# Mutating a minibinder against a DUF2505 protein

The target is a DUF2505 domain-containing protein from Nocardioidaceae.

Target sequence: MKFSFSMSYDAAPDRVYAMLGEPEFREQVCAAGYAVRHNVSLTHSGTGMTVVMDQYLPTRGIPPVAAKFVGEELHIVQTEEWSGPEGASLDIAIPGKPGWVKGAITLAAAGSRTVETITGEVKINVPLVGGKLEKMIEQVIEAAMRNEERVGHSWLDGDR

Starting binder: EEEEEELLELLFIVIVLFDYAARAFRESFPGDEERDRFLKSLFKNFSEIVKDLLSAIKEVEEQQ

A model of the two together, with the target as the first chain:
């Protein structure tokens, strides 16, 4: 399933890219997403960067009969490869599970503002529910992006 | 059995992702109408997936 979502910031692209290049910003996004644990690895290289976010989501409250199969946390890995300030590749996965999210990020000026656009594809190779699950993952990605946008608005306004 | 275990694991992944999306979107959209539309759509999709998975689990159990 293909998707496209956009975030808008009241700042020029160089300020938005600088924000995305701050490990503290990435950590605030993970914390705002209710991860019980997270790890941010961010490495600058030239004008680009590599970002890896490990997020561990709580599984508390699941029925005991199934708890032994999932453990206490769901591990999600997001990887971004920025060749420069205009855009990146995007990969999101649950390690060891079928399916993937692959896409691209772009930053573009819109007057005095910046639009960050995330495009990509969700592919879940499970029988029976694969298509419905792809739709649900698209909704999860939308929610994650709105969470990032909210944190970014606060960050750019000086709330830190 | 392994097939039943895989279906149960998928069910719990779905539950965790639903909980995350519902909380994250609720926090990000304080406007009632847009938030309610998203949450209703998310819950509908979640419920359909859960129904299908529970049916599949039941079929696996009946084959045993």
């Amino acid at each position: 399933m293909k998707f496209s979502f956009s975030m808008s910031y009241d700042a020029a692209p160089d300020r938005v890219y600088a924000m995305l290049g701050e490990p503290e910003f990435r950590e605030q996004v993970c914390a705002a997403g209710y991860a019980v644990r997270h790890n941010v690895s961010l490495t600058h290289s030239g004008t680009g960067m590599t970002v890896v976010m490990d997020q561990y989501l709580p599984t508390r409250g699941i029925p005991p009969v199934a708890a032994k199969f999932v453990g206490e946390e769901l591990h999600i890995v997001q990887t971004e490869e920025w060749s420069g300030p205009e855009g990146a590749s995007l990969d999101i996965a649950i390690p060891g599970k079928p399916g993937w999210v692959k896409g691209a990020i772009t930053l573009a000026a819109a007057g005095s503002r910046t639009v960050e656009t995330i495009t990509g594809e969700v592919k879940i190779n499970v029988p029976l529910v694969g298509g419905k699950l792809e739709k649900m993952i698209e909704q999860v990605i939308e929610a994650a992006m709105r969470n990032e946008e909210r944190v970014g608005h606060s960050w750019l306004d000086g709330d830190r | 059995e392994e097939e039943e275990e895989e279906l149960l694991e998928l069910l719990f992944i779905v539950i965790v992702l639903f909980d995350y999306a519902a909380r994250a979107f609720r926090e990000s959209f304080p406007g009632d109408e847009e938030r309610d539309r998203f949450l209703k759509s998310l819950f509908k999709n979640f419920s359909e997936i859960v129904k299908d998975l529970l049916s599949a689990i039941k079929e696996v159990e009946e084959q045993q």

All structures and outcomes here are computed predictions, not measurements, and may not reflect real binding.

## 1. E9S

Introducing E9S gave no shift in predicted binding from the reference, the best design so far and initially the starting binder. The binder's Glu9, in helix 1, had formed a salt bridge with target Lys97, whereas serine only grazed Lys97, Phe69 and Val70. The bridge seemed dispensable, and the reference stayed.

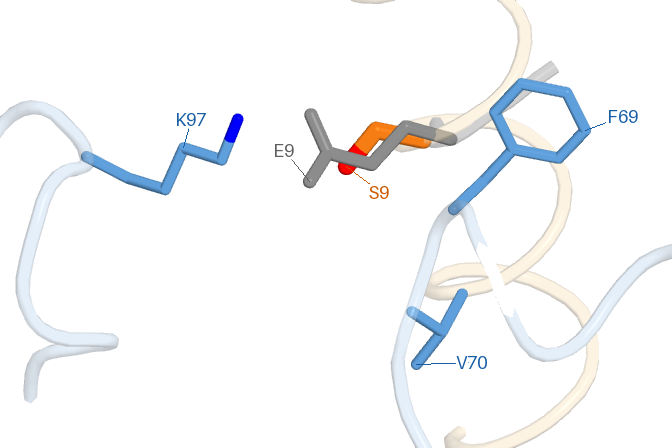
E9S near target Phe69, Val70 and Lys97, with the old side chain gray, the new one orange and target residues blue. Here and below, any dashes link polar atoms that lie close in one sampled model; the text follows the consensus of the predictions, so the two can differ.

## 2. A21W/N45Q/I49D

Taken together, A21W/N45Q/I49D appeared to strongly disfavor modelled binding and was discarded. The mutant could not be placed reliably on the target. Previously, binder Ala21 had touched target Val140, Asn45 had hydrogen-bonded to Gln139, and Ile49 had rested against Val129, Lys132 and Met136. Crowding by tryptophan or an aspartate in greasy surroundings could be responsible, but neither was tested alone.

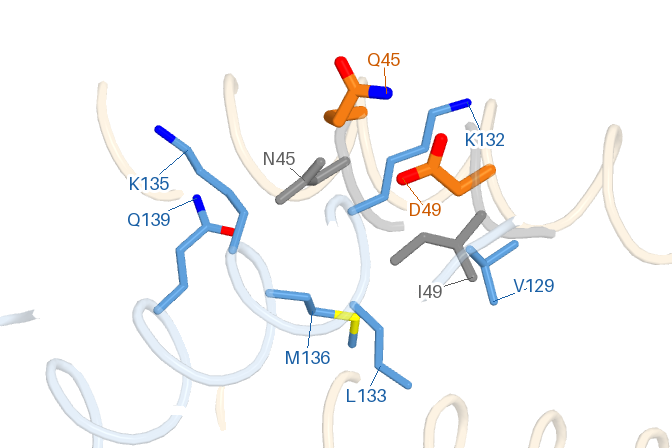
I49D and N45Q laid onto the earlier design's pose, near target Val129, Lys132, Met136 and Gln139.

## 3. L42M

Next to the reference, the L42M mutant was predicted to bind worse and was dropped. Leucine and methionine both met target Gln139 from helix 2, so the contacts did not explain the loss. Leucine's branched, less flexible shape may fit better.

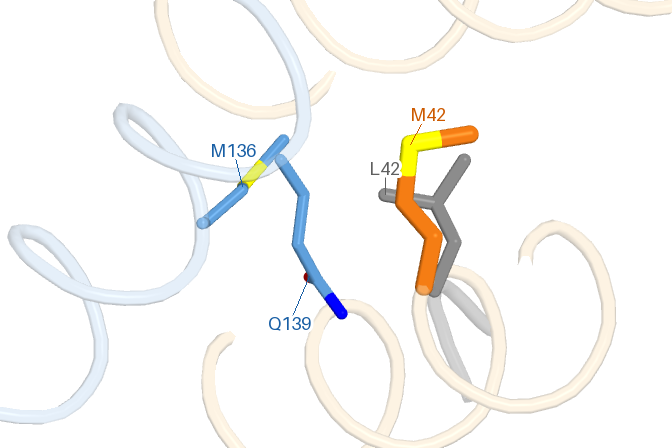
L42M beside target Met136 and Gln139.

## 4. E5V

The modelled interface after E5V was plausibly as stable as before. Binder Glu5 had leaned on target Phe69; valine made no lasting contact, while binder Phe12 reached that ring instead. Position 5 looked peripheral, and the mutation was not kept.

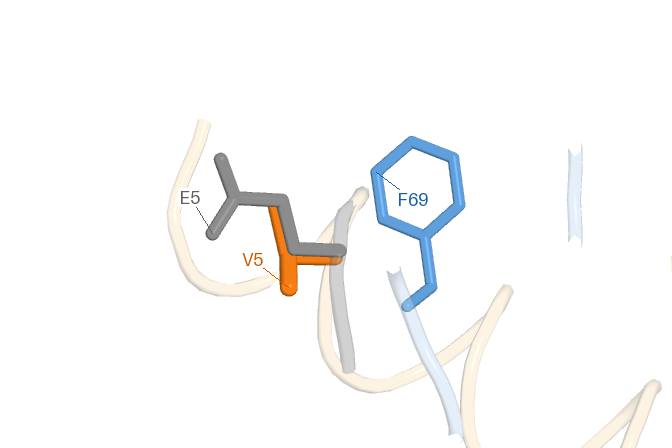
E5V beside target Phe69.

## 5. N45T

N45T on the binder left predicted binding flat against the reference, which stayed. Threonine preserved asparagine's hydrogen bond to target Gln139 and also touched Lys135 and Met136. Either small polar residue apparently served, and the added contact brought no benefit.

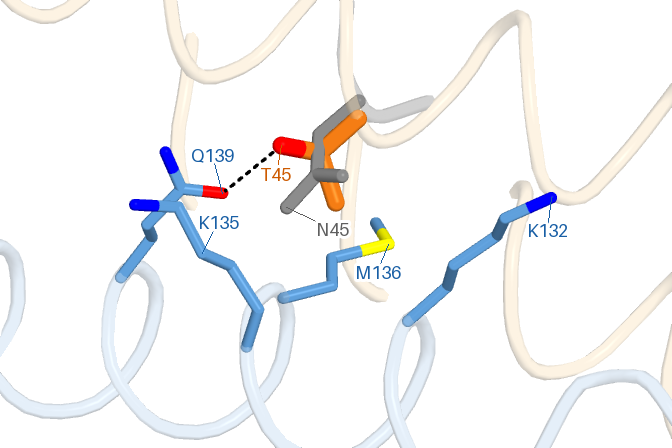
N45T among target Lys132, Lys135, Met136 and Gln139.

## 6. E5L/V14A/Y20F

Introducing E5L/V14A/Y20F brought a decline in predicted binding, so it was set aside. Binder Leu5 still touched target Phe69, but Ala14 only brushed Leu133 and Met136, where valine had sat against Met136. Phe20 retained tyrosine's contacts with target Gly33, Leu57 and Val140 but lost Ala144. Looser packing at 14 or 20 was a plausible cause.

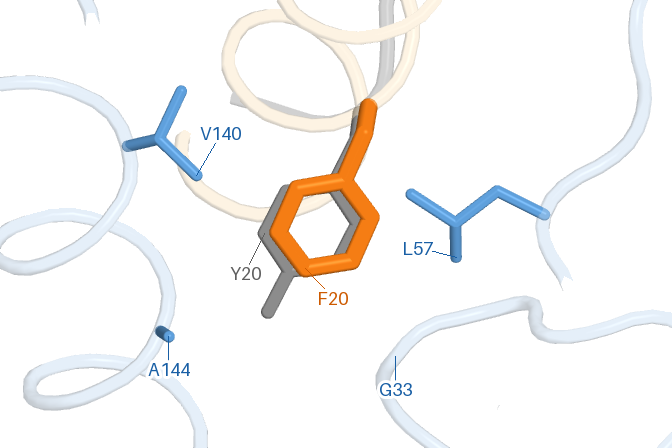
Y20F among target Gly33, Leu57, Val140 and Ala144.

## 7. E9F

Taken on its own, E9F appeared neutral for predicted binding and was not retained. The binder traded its salt bridge to target Lys97 for ring contacts with Lys97 and Val70. Together with E9S, this suggested that position 9 needed neither a charge nor a particular size.

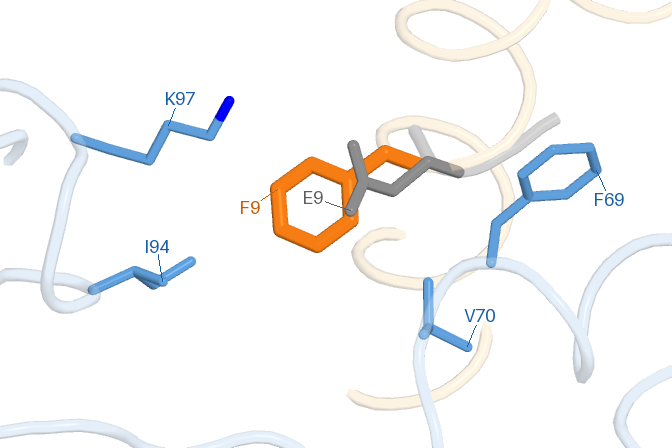
E9F near target Phe69, Val70, Ile94 and Lys97.

## 8. F12L/V14I/V16W

Against the reference, F12L/V14I/V16W was expected to bind worse and was rejected. Binder Leu12 lost phenylalanine's contact with target Pro63, while Ile14 added Leu133. Trp16 gave up target Leu57, reached Val70 and Glu73, and hydrogen-bonded to the Pro58 backbone. Tryptophan may have been too bulky for valine's place, though the mutations could not be separated.

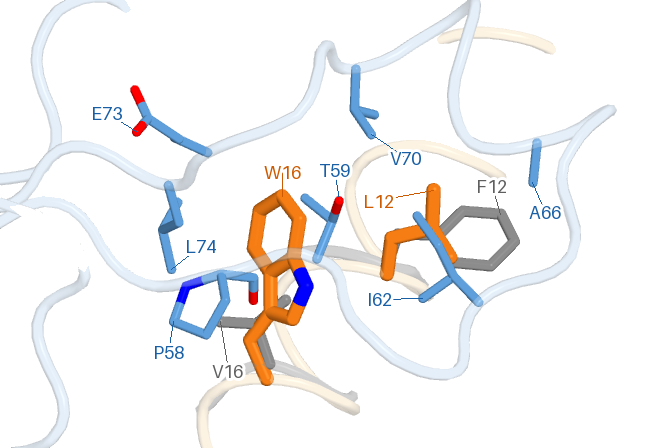
V16W and F12L near target Pro58, Thr59, Ile62, Val70, Glu73 and Leu74.

## 9. K58R

The modelled interface after K58R was about as stable as before, and the reference stood. Neither lysine nor arginine, late in the binder's helix 2, held any contact with the target, so exchanging positive charges there probably mattered little.

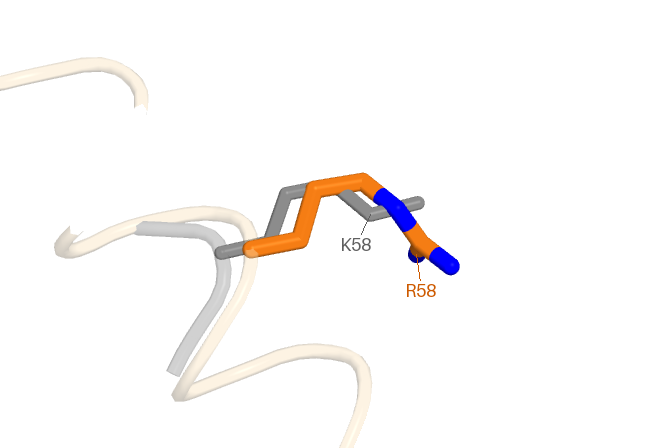
K58R, with no target residue close enough to be drawn.

## 10. F29D

F29D on the binder raised predicted binding, and this mutant became the reference. Phe29, in the loop between the helices, had lain against target Arg146; aspartate only skimmed Arg150. A negative charge near these arginines may suit the site better than a hydrophobic ring, although Asp29 formed no salt bridge.

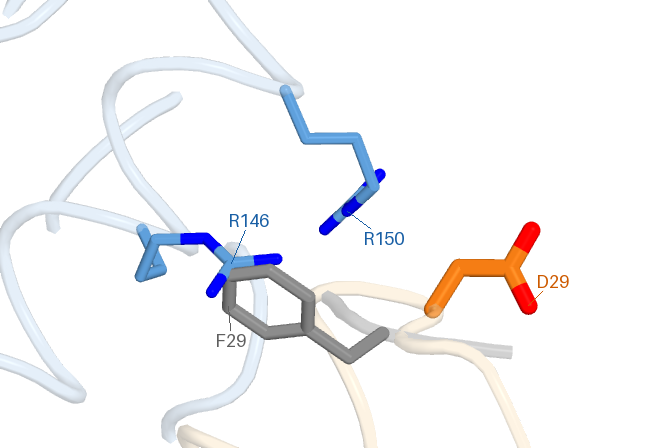
F29D near target Arg146 and Arg150.

## 11. S28A

Introducing S28A into the new reference produced no shift in predicted binding, so serine stayed. At the end of the binder's helix 1, alanine kept the contact with target Arg146 but lost Asn147. The hydroxyl seemed to contribute little.

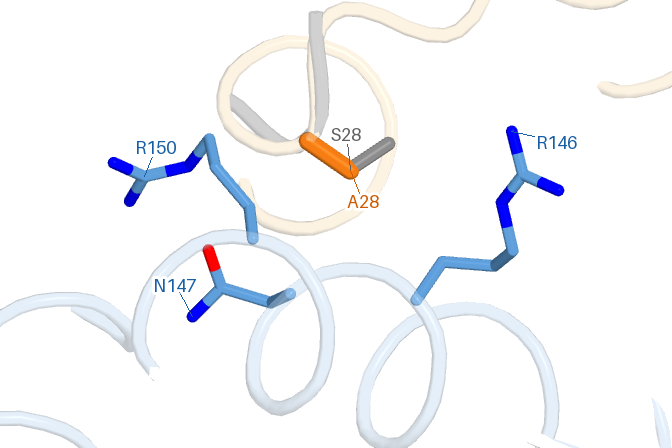
S28A near target Arg146, Asn147 and Arg150.

## 12. V16A/S28L/P30A

As a set, V16A/S28L/P30A appeared to disfavor modelled binding and was abandoned. Binder Ala16 kept target Leu74 but lost Thr59, Leu28 kept Arg146 but lost Asn147, and Ala30 gave up proline's faint touch on Arg146. Alanine may have underfilled site 16, or removing proline may have loosened the loop.

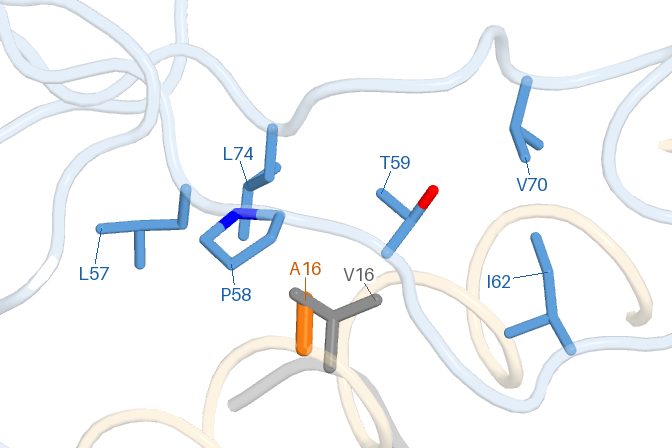
V16A near target Leu57, Thr59, Ile62, Val70 and Leu74.

## 13. E9Q/L10R/F25L

Compared with the reference, E9Q/L10R/F25L was predicted to bind worse and went no further. Binder Gln9 exchanged the salt bridge to target Lys97 for a hydrogen bond to the Phe69 backbone. Arg10 still met target Val126, and Leu25 still met Ala143. Since position 9 had been tolerant, the likelier causes were a charge against hydrophobic Val126 or the lost ring at 25.

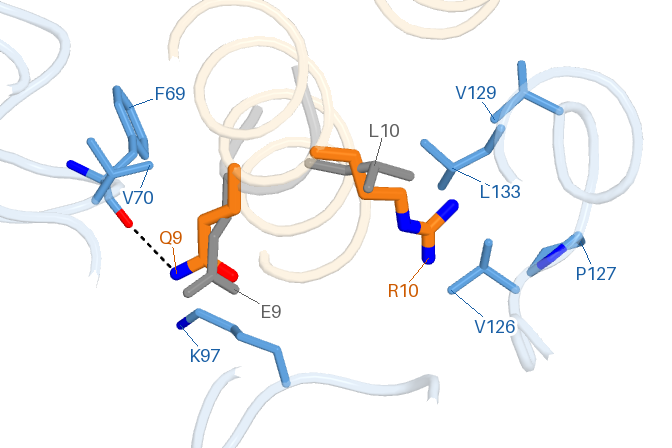
E9Q and L10R near target Phe69, Lys97, Val126 and Leu133.

## 14. F12Y/A24V/E27D

The modelled interface after F12Y/A24V/E27D was plausibly more stable, making this the reference. Binder Tyr12 left target Ala66 and Phe69, gained Thr59, and hydrogen-bonded to the Glu73 backbone, a bond phenylalanine's side chain cannot make. Val24 extended alanine's contact with target Ala143 to Gly33, Tyr34 and Asn147. Asp27 kept the backbone hydrogen bond to target Arg150 and added a hydrogen bond to Tyr34.

Elsewhere, binder Leu10 and Ile13 reached target Trp100, and Ile13 also met Ile94. Helix 1 seemed better seated, but no single mutation could be credited.

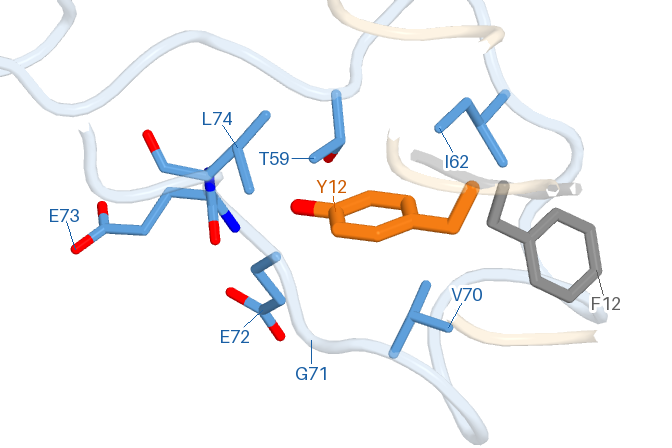
F12Y near target Thr59, Ile62, Val70 and Glu73.

## 15. L42F

With L42F on the binder, predicted binding fell, and leucine was retained. The ring added target Met136 and Val140 to the Gln139 contact, but helix 1 lost its hold on Trp100 and Ile94. The bulk may have shifted the binder; as with methionine, leucine's shape seemed the better fit.

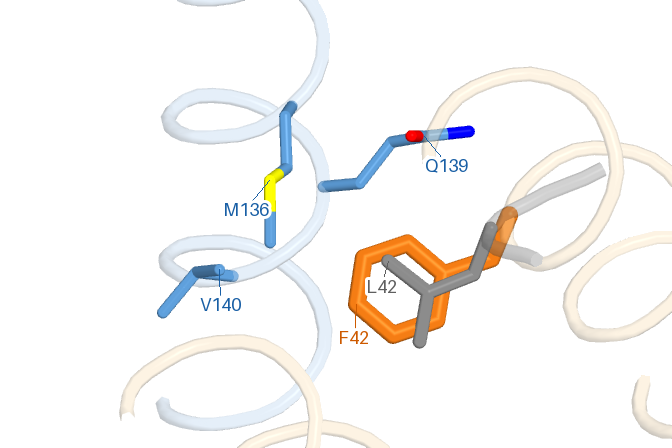
L42F against target Met136, Gln139 and Val140.

## 16. A21V

Introducing A21V led to a decline in predicted binding, so alanine stayed. Valine touched target Ala143 as well as Val140, but binder Val24 lost Gly33, Phe25 lost Arg146, and Asp27 lost its bond to Arg150. A larger residue may wedge helix 1 away, consistent with the earlier mutant containing A21W.

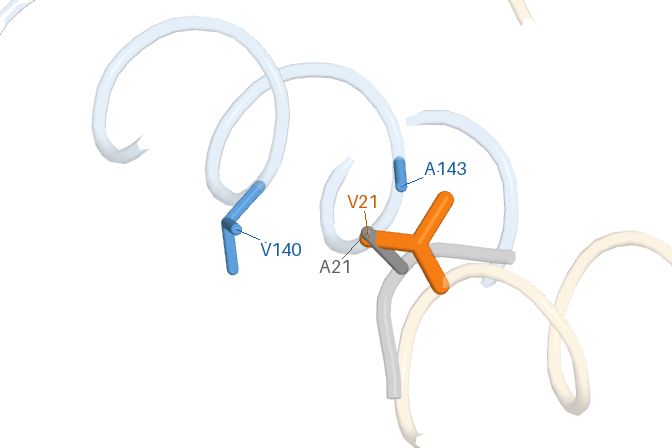
A21V against target Val140 and Ala143.

## The resulting design

The best design was mutant 14, carrying F12Y/A24V/E27D/F29D. It was predicted to bind far better than the starting binder, with a confidently modelled interface.

Final binder: EEEEEELLELLYIVIVLFDYAARVFRDSDPGDEERDRFLKSLFKNFSEIVKDLLSAIKEVEEQQ

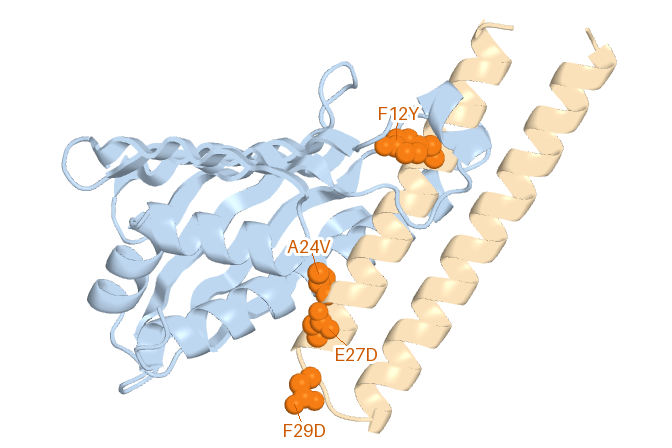
The whole final complex, with the target pale blue, the binder pale orange and side chains differing from the start as orange spheres.

## What this target wants

The predictions favor a largely hydrophobic helix 1, with binder Leu10, Ile13, Val14, Val16, Leu17 and Tyr20 covering target Leu57, Leu74, Trp100, Val126, Met136 and Val140. They favor small Ala21 against Val140, the Tyr12, Val24 and Asp27 combination, and aspartate over phenylalanine at 29, near the target's arginines.

On helix 2, they favor leucine at 42 and a small hydrogen-bonding residue at 45, both facing target Gln139, with hydrophobic Ile49 beside Val129 and Met136. Binder positions 5, 9, 28 and 58 tolerated the single mutations tried.

The predictions argue against enlarging Ala21 or replacing Leu42 with methionine or phenylalanine. More tentatively, since these changes came in groups, they discourage charges at 10 or 49, shrinking 14 or 25, and greatly resizing 16.